Mutating a nanobody against a bacterial glutathione S-transferase

The starting design was a 121-residue nanobody (VHH) modelled against a bacterial glutathione S-transferase.

Target sequence: MTGHPVLYSFRRCPYAIRARMTLAYADVPVELREVLLKDKPPAMLALSQKGTVPVLALPDGRVIDESIDVMRWTLGHRDPNAWLTQGDYGDRDPLITENDGRFKTCLDKYKYADRHPEHPPHKYREEACSFLRELEWRLSEAPWLGGQQEGFADIAIFPFIRQFAGVDRAWFDESPYPHLRRWLDSLLDHPLFKAVMAKHPPWTPGQTPVIFPEDT

Starting nanobody: EVQLVESGGGLVQAGGFLRLSCELRGSTSDDYVVAWFRQAPGKEREFVAGMNDDGDPTEFVKGRFTISRDNAKSTVYLQMSSLKPEDTAIYFCARKDDDIDSYSYGAYHYWGRGTQVTVSS

Co-folded model of the target and the binder:
Amino acid sequence: MTGHPVLYSFRRCPYAIRARMTLAYADVPVELREVLLKDKPPAMLALSQKGTVPVLALPDGRVIDESIDVMRWTLGHRDPNAWLTQGDYGDRDPLITENDGRFKTCLDKYKYADRHPEHPPHKYREEACSFLRELEWRLSEAPWLGGQQEGFADIAIFPFIRQFAGVDRAWFDESPYPHLRRWLDSLLDHPLFKAVMAKHPPWTPGQTPVIFPEDT
Amino acid sequence: EVQLVESGGGLVQAGGFLRLSCELRGSTSDDYVVAWFRQAPGKEREFVAGMNDDGDPTEFVKGRFTISRDNAKSTVYLQMSSLKPEDTAIYFCARKDDDIDSYSYGAYHYWGRGTQVTVSS
Repeated sequence: MTGHPVLYSFRRCPYAIRARMTLAYADVPVELREVLLKDKPPAMLALSQKGTVPVLALPDGRVIDESIDVMRWTLGHRDPNAWLTQGDYGDRDPLITENDGRFKTCLDKYKYADRHPEHPPHKYREEACSFLRELEWRLSEAPWLGGQQEGFADIAIFPFIRQFAGVDRAWFDESPYPHLRRWLDSLLDHPLFKAVMAKHPPWTPGQTPVIFPEDT
Repeated sequence: EVQLVESGGGLVQAGGFLRLSCELRGSTSDDYVVAWFRQAPGKEREFVAGMNDDGDPTEFVKGRFTISRDNAKSTVYLQMSSLKPEDTAIYFCARKDDDIDSYSYGAYHYWGRGTQVTVSS
């Protein structure tokens, strides 16, 4: 045991990405355990009935297994740019609920359209567009989803828009959402995002702990 | 510039085997998603199998086709078994430089010229 909180994470998972970006932003160290989704560690499954990443195990025995709650816990320790309260809504932006609900459902059907053959993939993409229009409108009025500065909603939502754009990048690049495209590009180039996408081998019991974020 | 060169196509009897190869010439990184697509006459290109930048496969023609990758040789393979006449198509290798899986041919930026696979009954 390193005395640090333990984070079970899958590198490409958008829920885990939002958690890792927040941990790196706040400079809150954890022991990072990369998970194979097809072979989830028994140690993780013993901690969380959900069995999904991210899972944050605290030294005092508490377990946080909702990605938004991992973000809030982290920012409770350190929040130098006031992400929790940034803009009109802070960490309570209703866009986050819609992202995690209806939009995520549409995104999964769009990504895995071979498993949802009742409609062609463009039908699922079109159903997602009401959310994209809402984001576009916000970003036409201000540079960030919550207002004039980067905040909680931007980090919570960005990993999901990244996935959406990547399903058909040619379509997304020609879409009628120029503010959304600019916003996404700026976050893709963000040093914070680049730092959290570093690859780590799947965790095995007994290995040397990986401490994240990496120190200099 | 990245170039994709397929090989290994040909004529095979039903129930037979083929191994297709795709060499990724000019690649400077192993951080890409690669996929095989196929196109039968008069049909759209259809996803066959893919492999992300972590080496995790996604296979649409389950149980008969297996994708693999040898980064030391910059080569991707499609092992095809139990071939059927309906597998007759031009097979294309495709690449995109990100980590987002996609079944859509419109998501891929680099394409090979294709290799013909013909399965006789």

All structures here were computed rather than measured, as was every verdict on whether a mutation strengthened binding, weakened it or left it alone. Residues are numbered sequentially along each chain, not by an antibody scheme.

The nanobody sat on a patch rich in arginine and lysine, touching it with all three of its binding loops, or CDRs. In CDR1, D31 formed a salt bridge with target K199. In CDR2, D53, D54 and D56 made salt bridges among target R11, R12 and K199. CDR3 stretched from target R11 and R162, past G166 and V167, to Y112 and D114, and the nanobody's framework residue F60 also rested against target D114.

Each candidate was made by mutating the baseline, meaning the best nanobody so far.

Candidate 1. D56I/G106W replaced a CDR2 aspartate that paired with target R12 and a CDR3 glycine that grazed target D168 and A170. Predicted binding was greatly reduced, and the variant could not be placed reliably on the target. Losing the salt bridge or adding a large ring could each have been responsible.

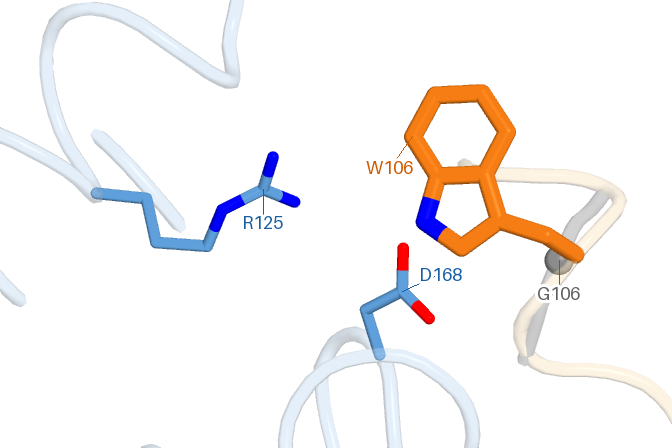
G106W overlaid on the baseline's pose near target R125 and D168, with the old residue in gray, the new side chain in orange and target residues in blue. Throughout, dashed lines are the polar contacts of just the one model drawn; the discussion ignores those that don't recur across predictions.

Candidate 2. S104D/G106L changed two CDR3 residues at the fringe of the interface, where S104 brushed target V167 and D168 and G106 lay beside target D168 and A170. The pair reduced predicted binding. No dependable pose emerged, but an acid and a greasy side chain may both be poor neighbours for the target's negatively charged D168.

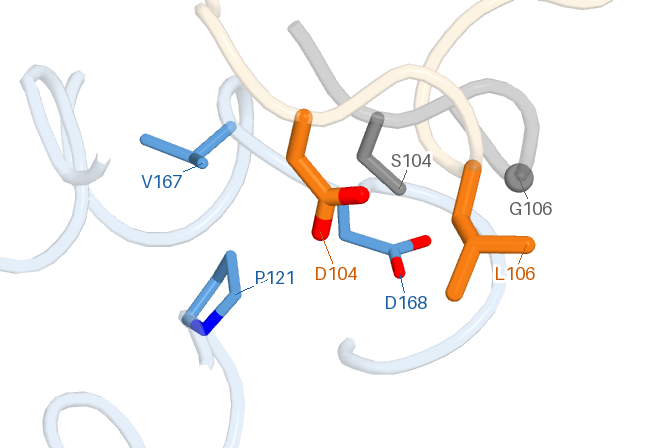
S104D/G106L with target P121, V167 and D168.

Candidate 3. D99R reversed the charge of a CDR3 residue that made salt bridges with target R11 and R162 and leaned on target R12. This brought a large reduction in predicted binding and left the complex uncertain. The likely reason is electrostatic: a negative charge among three arginines had become a positive one that would repel them.

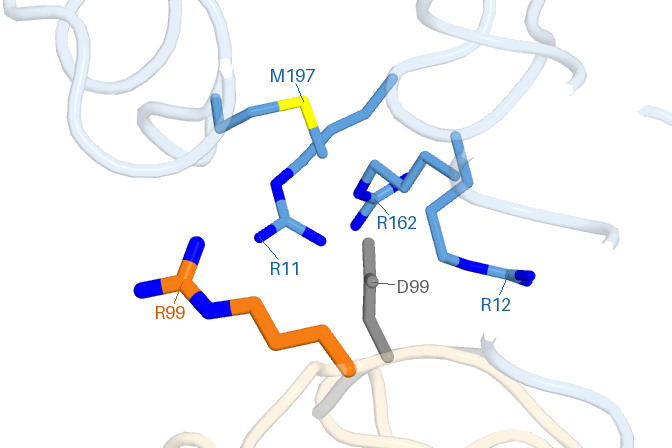
D99R with target R11, R12, R162 and M197.

Candidate 4. D99I/I100W altered the same arginine-facing aspartate along with its neighbour I100, which lay against target R162, Q163 and G166. Predicted binding fell sharply, with no trustworthy pose to inspect. Isoleucine cannot form salt bridges, and tryptophan may have crowded the target helix, though the two effects could not be separated.

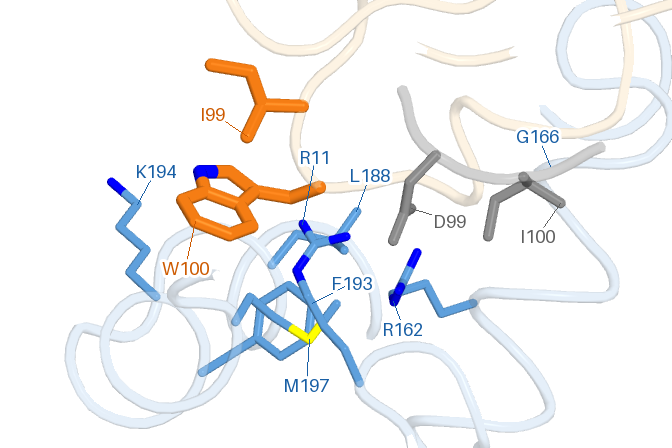
D99I/I100W overlaid on the baseline's pose, with target residues including R11, R162, G166 and M197.

Candidate 5. D99Q/S102M put a neutral amide in place of the aspartate bridging target R11 and R162, and replaced a CDR3 serine that touched target V167 and hydrogen-bonded to its backbone. The result was a steep drop in predicted binding, and the new contacts could not be established. Glutamine is polar but uncharged, and methionine has no hydroxyl, so either mutation could have cost a polar interaction.

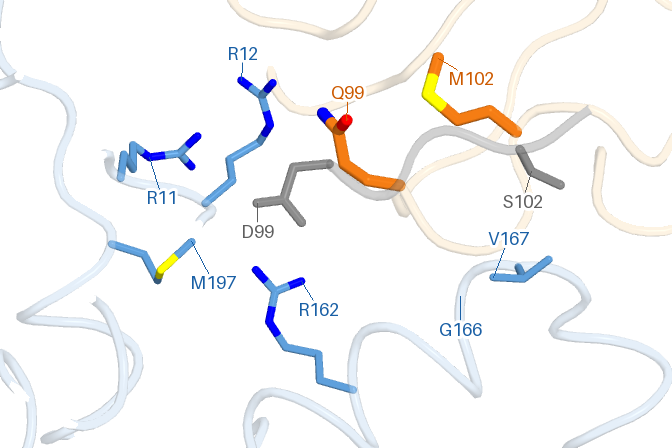
D99Q/S102M overlaid on the baseline's pose near target R11, R12, R162 and V167.

Candidate 6. K96L/D99E removed a CDR3 lysine that hydrogen-bonded to the backbone of target G166, and lengthened the acid facing target R11 and R162 by one carbon. Predicted binding was much reduced, and the nanobody had no clear placement. Keeping the charge at position 99 was not enough in this pairing, although the missing lysine could also have contributed.

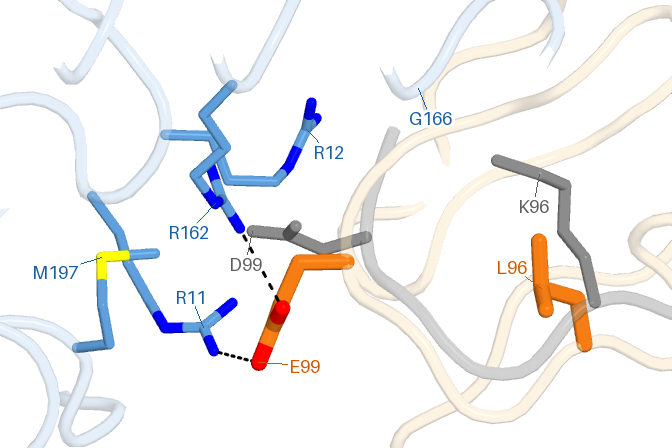
K96L/D99E with target R11, R12, R162 and G166.

Candidate 7. D53E/K96T involved two loops. In CDR2, D53 formed salt bridges with target R11 and K199 and also held the latter through packing and a backbone hydrogen bond, while K96 in CDR3 reached the backbone of target G166. Together the mutations strongly reduced predicted binding. Without a reliable structure, one can only suggest that glutamate fitted less neatly than aspartate, or that threonine was too short to replace the lysine.

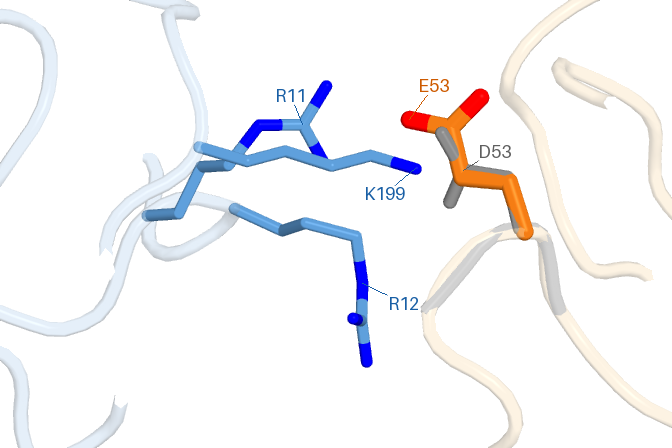
D53E overlaid on the baseline's pose near target R11, R12 and K199.

Candidate 8. I100D placed an acid where isoleucine had rested on target R162, Q163 and G166. Predicted binding dropped a long way, and no convincing pose was found. Despite the nearby arginine, this position probably depended on nonpolar packing, and covering a charged group there would mean stripping away its water.

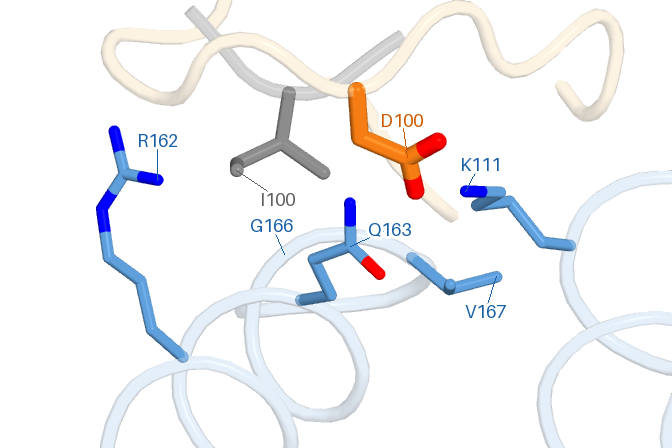
I100D with target K111, R162, Q163, G166 and V167.

Candidate 9. G106N added a small polar side chain to the glycine that skimmed target D168 and A170. Predicted binding was essentially unchanged, so the starting design remained the baseline. The asparagine made only glancing contact with target D168, apparently too little to matter.

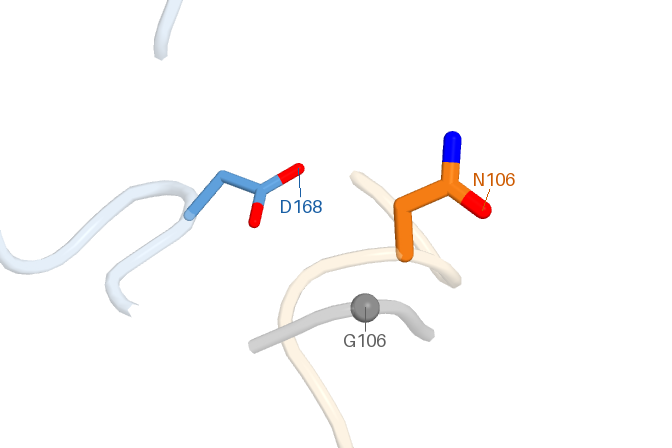
G106N beside target D168.

Candidate 10. G106W, this time alone, put tryptophan at that same fringe position by target D168 and A170. It reduced predicted binding and left the pose unresolved. Since asparagine had been tolerated, a rigid, mostly nonpolar ring may have been a poor match for this polar edge. The loss was smaller than in candidate 1, suggesting that D56I had done additional harm there.

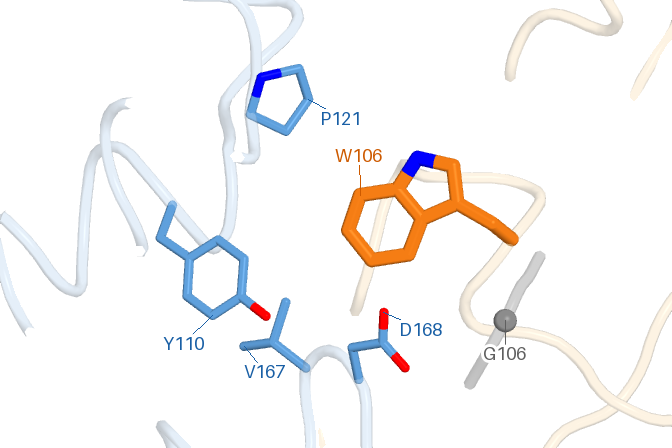
G106W with target Y110, P121, V167 and D168.

Candidate 11. K96Y exchanged the lysine that bonded to the backbone of target G166 for an aromatic residue. Predicted binding was reduced, and the tyrosine's contacts could not be read with confidence. A flexible lysine can bring its amine to a backbone carbonyl, a geometry that a stiff ring probably could not reproduce.

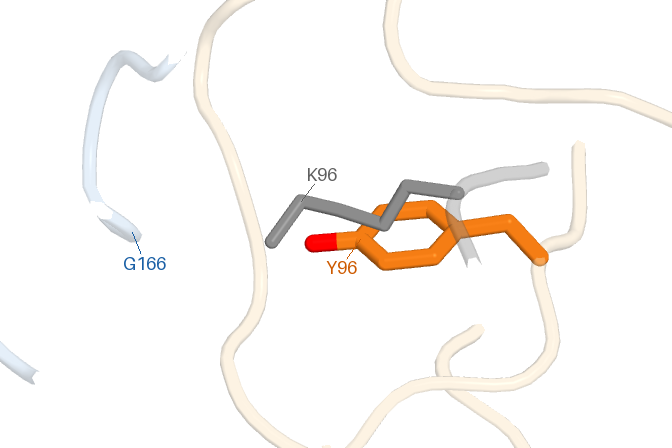
K96Y beside target G166.

Candidate 12. Y103K/S104P replaced a CDR3 tyrosine lying against target Y112 and D114, and the serine that lightly touched target V167 and D168. A large loss of predicted binding followed, with no well-defined complex. Proline may have constrained the loop, or lysine may have sat badly near target K111 and R115.

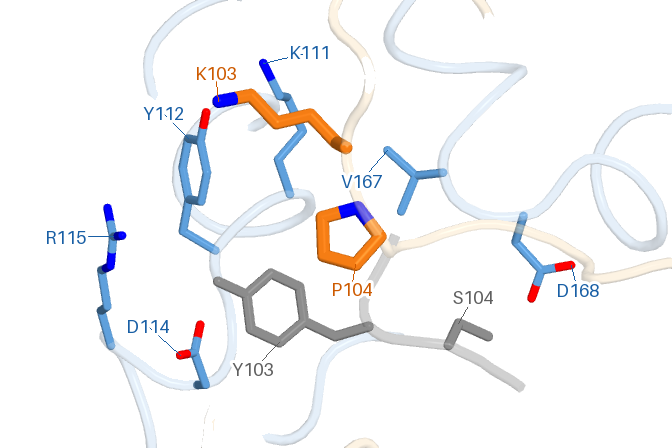
Y103K/S104P overlaid on the baseline's pose near target K111, Y112, D114, R115, V167 and D168.

Candidate 13. Y103S/G106R shrank the tyrosine resting on target Y112 and D114, and put arginine at the glycine near target D168 and A170. Predicted binding was greatly improved, and this became the baseline. S103 hydrogen-bonded to the backbone of target K111 through both its own backbone and its side chain, and it touched and hydrogen-bonded to target D114. R106 lay against target D168, a suitable match of charges, although no salt bridge was modelled. Elsewhere, nanobody F47 met target D114 and nanobody D101 met target Y112. The smaller serine may have let CDR3 settle closer to the target backbone, but the gain can only be credited to the pair.

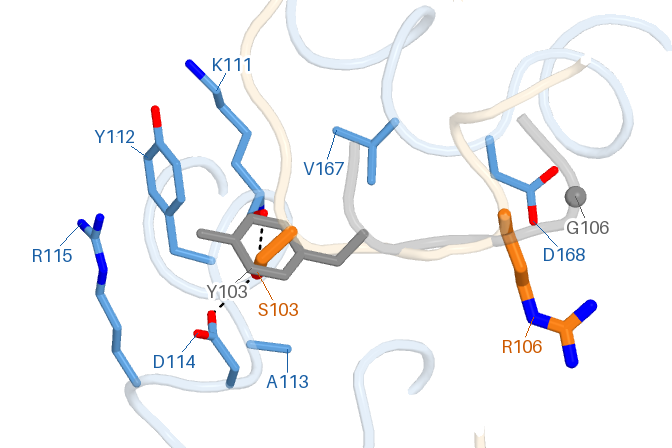
Y103S/G106R with target residues including K111, Y112, D114 and D168.

Candidate 14. I100P/S102G changed two CDR3 residues of the new baseline, in which I100 pressed against target R162 and Q163 and S102 now hydrogen-bonded to the backbone of target K111. Predicted binding was heavily reduced. P100 sat against target Q163, G166 and V167, while G102 only brushed target K111 and Y112. Nanobody D99 gained packing against target R162, and S104 gained packing and a hydrogen bond with target V167. However, nanobody D54 lost its salt bridge to target R12, and F47 left target D114. Stiffening one point in the loop while loosening another probably shifted the whole fit.

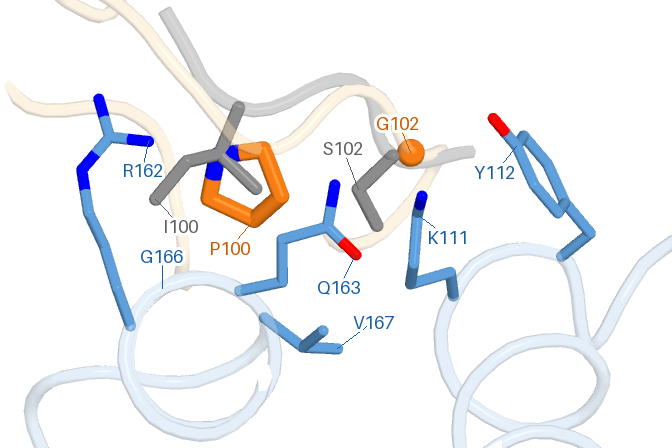
I100P/S102G with target K111, Y112, R162, Q163, G166 and V167.

Candidate 15. S104N, made on the Y103S/G106R baseline, enlarged a serine that scarcely reached target K111 and V167. The mutation improved predicted binding and was carried forward. N104 rested against target V167, suggesting that a slightly longer, neutral polar side chain closed a small gap.

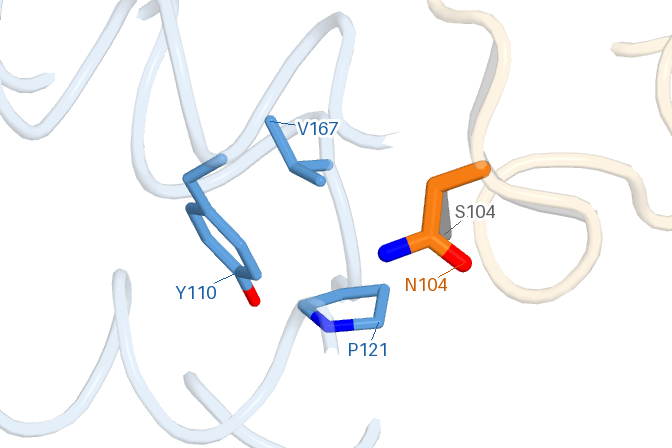
S104N with target Y110, P121 and V167.

Candidate 16. S102T added a methyl group to the serine bonded to the backbone of target K111. Predicted binding improved, making this the baseline. T102 kept the hydrogen bond and also packed against target K111. Nanobody T58 and F60 both gained contact with target Y112, including a hydrogen bond from T58. In exchange, target D114 lost its contact with nanobody F47 and its hydrogen bond with S103, and N104 no longer packed against target V167. Threonine probably helped by keeping the hydroxyl while adding surface and steadying the loop.

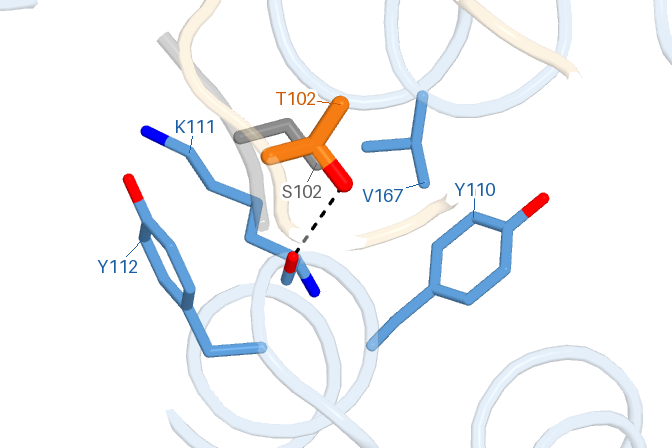
S102T with target Y110, K111, Y112 and V167.

Candidate 17. D99E lengthened the aspartate that still paired with target R11 and R162 and touched target R12. Predicted binding was severely reduced, no reliable pose remained, and the mutation was not kept. Because the charge was preserved and nothing else was mutated, this site appeared to need aspartate's short reach as well as its negative charge.

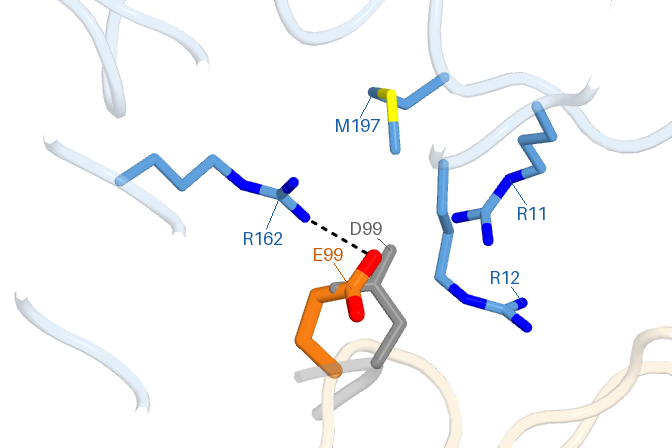
D99E with target R11, R12, R162 and M197.

The best design was candidate 16, which carried S102T/Y103S/S104N/G106R and had greatly improved predicted binding over the start. All four mutations lay in CDR3, and the interface was modelled with confidence.

Final nanobody: EVQLVESGGGLVQAGGFLRLSCELRGSTSDDYVVAWFRQAPGKEREFVAGMNDDGDPTEFVKGRFTISRDNAKSTVYLQMSSLKPEDTAIYFCARKDDDIDTSNYRAYHYWGRGTQVTVSS

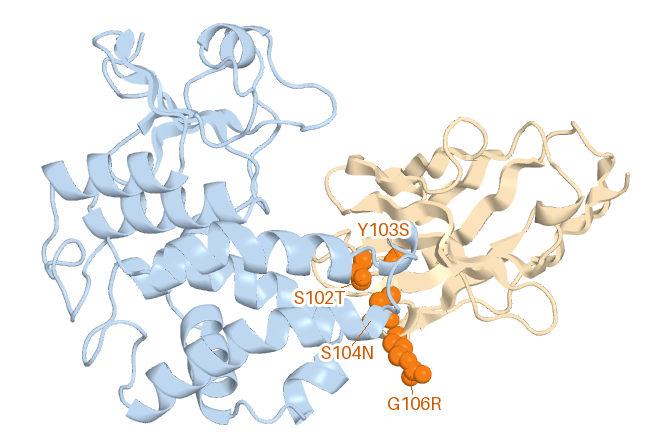
The whole final complex, with the target in pale blue, the nanobody in pale orange and the side chains of S102T/Y103S/S104N/G106R as orange spheres.

Against this target, the predictions favored short acidic side chains facing the basic patch. Nanobody D99 bridged target R11 and R162, and every candidate that replaced it lost much predicted binding. In the final model, nanobody D31 and D53 paired with target K199, D54 and D56 with target R12, and D101 with target R12 and K111, though none of these was mutated alone. Nearby, the predictions favored the nonpolar I100 against target R162, Q163 and G166, and the flexible K96 reaching the backbone of target G166.

The gains came from the later part of CDR3. The predictions favored small, neutral polar residues at nanobody positions 102 to 104, with T102 and S103 hydrogen-bonding to the backbone of target K111 and N104 to that of target V167. In this arrangement, nanobody F47, T58, F60 and D101 gathered around target Y112. Position 106 accepted a polar side chain, either asparagine alone or arginine alongside Y103S.

The predictions argued against changing the charge or length of nanobody D99, or placing an acid at 100, tyrosine at 96 or tryptophan at 106. Candidates that brought proline into CDR3 also fared poorly, although each carried a second mutation that may have shared the blame.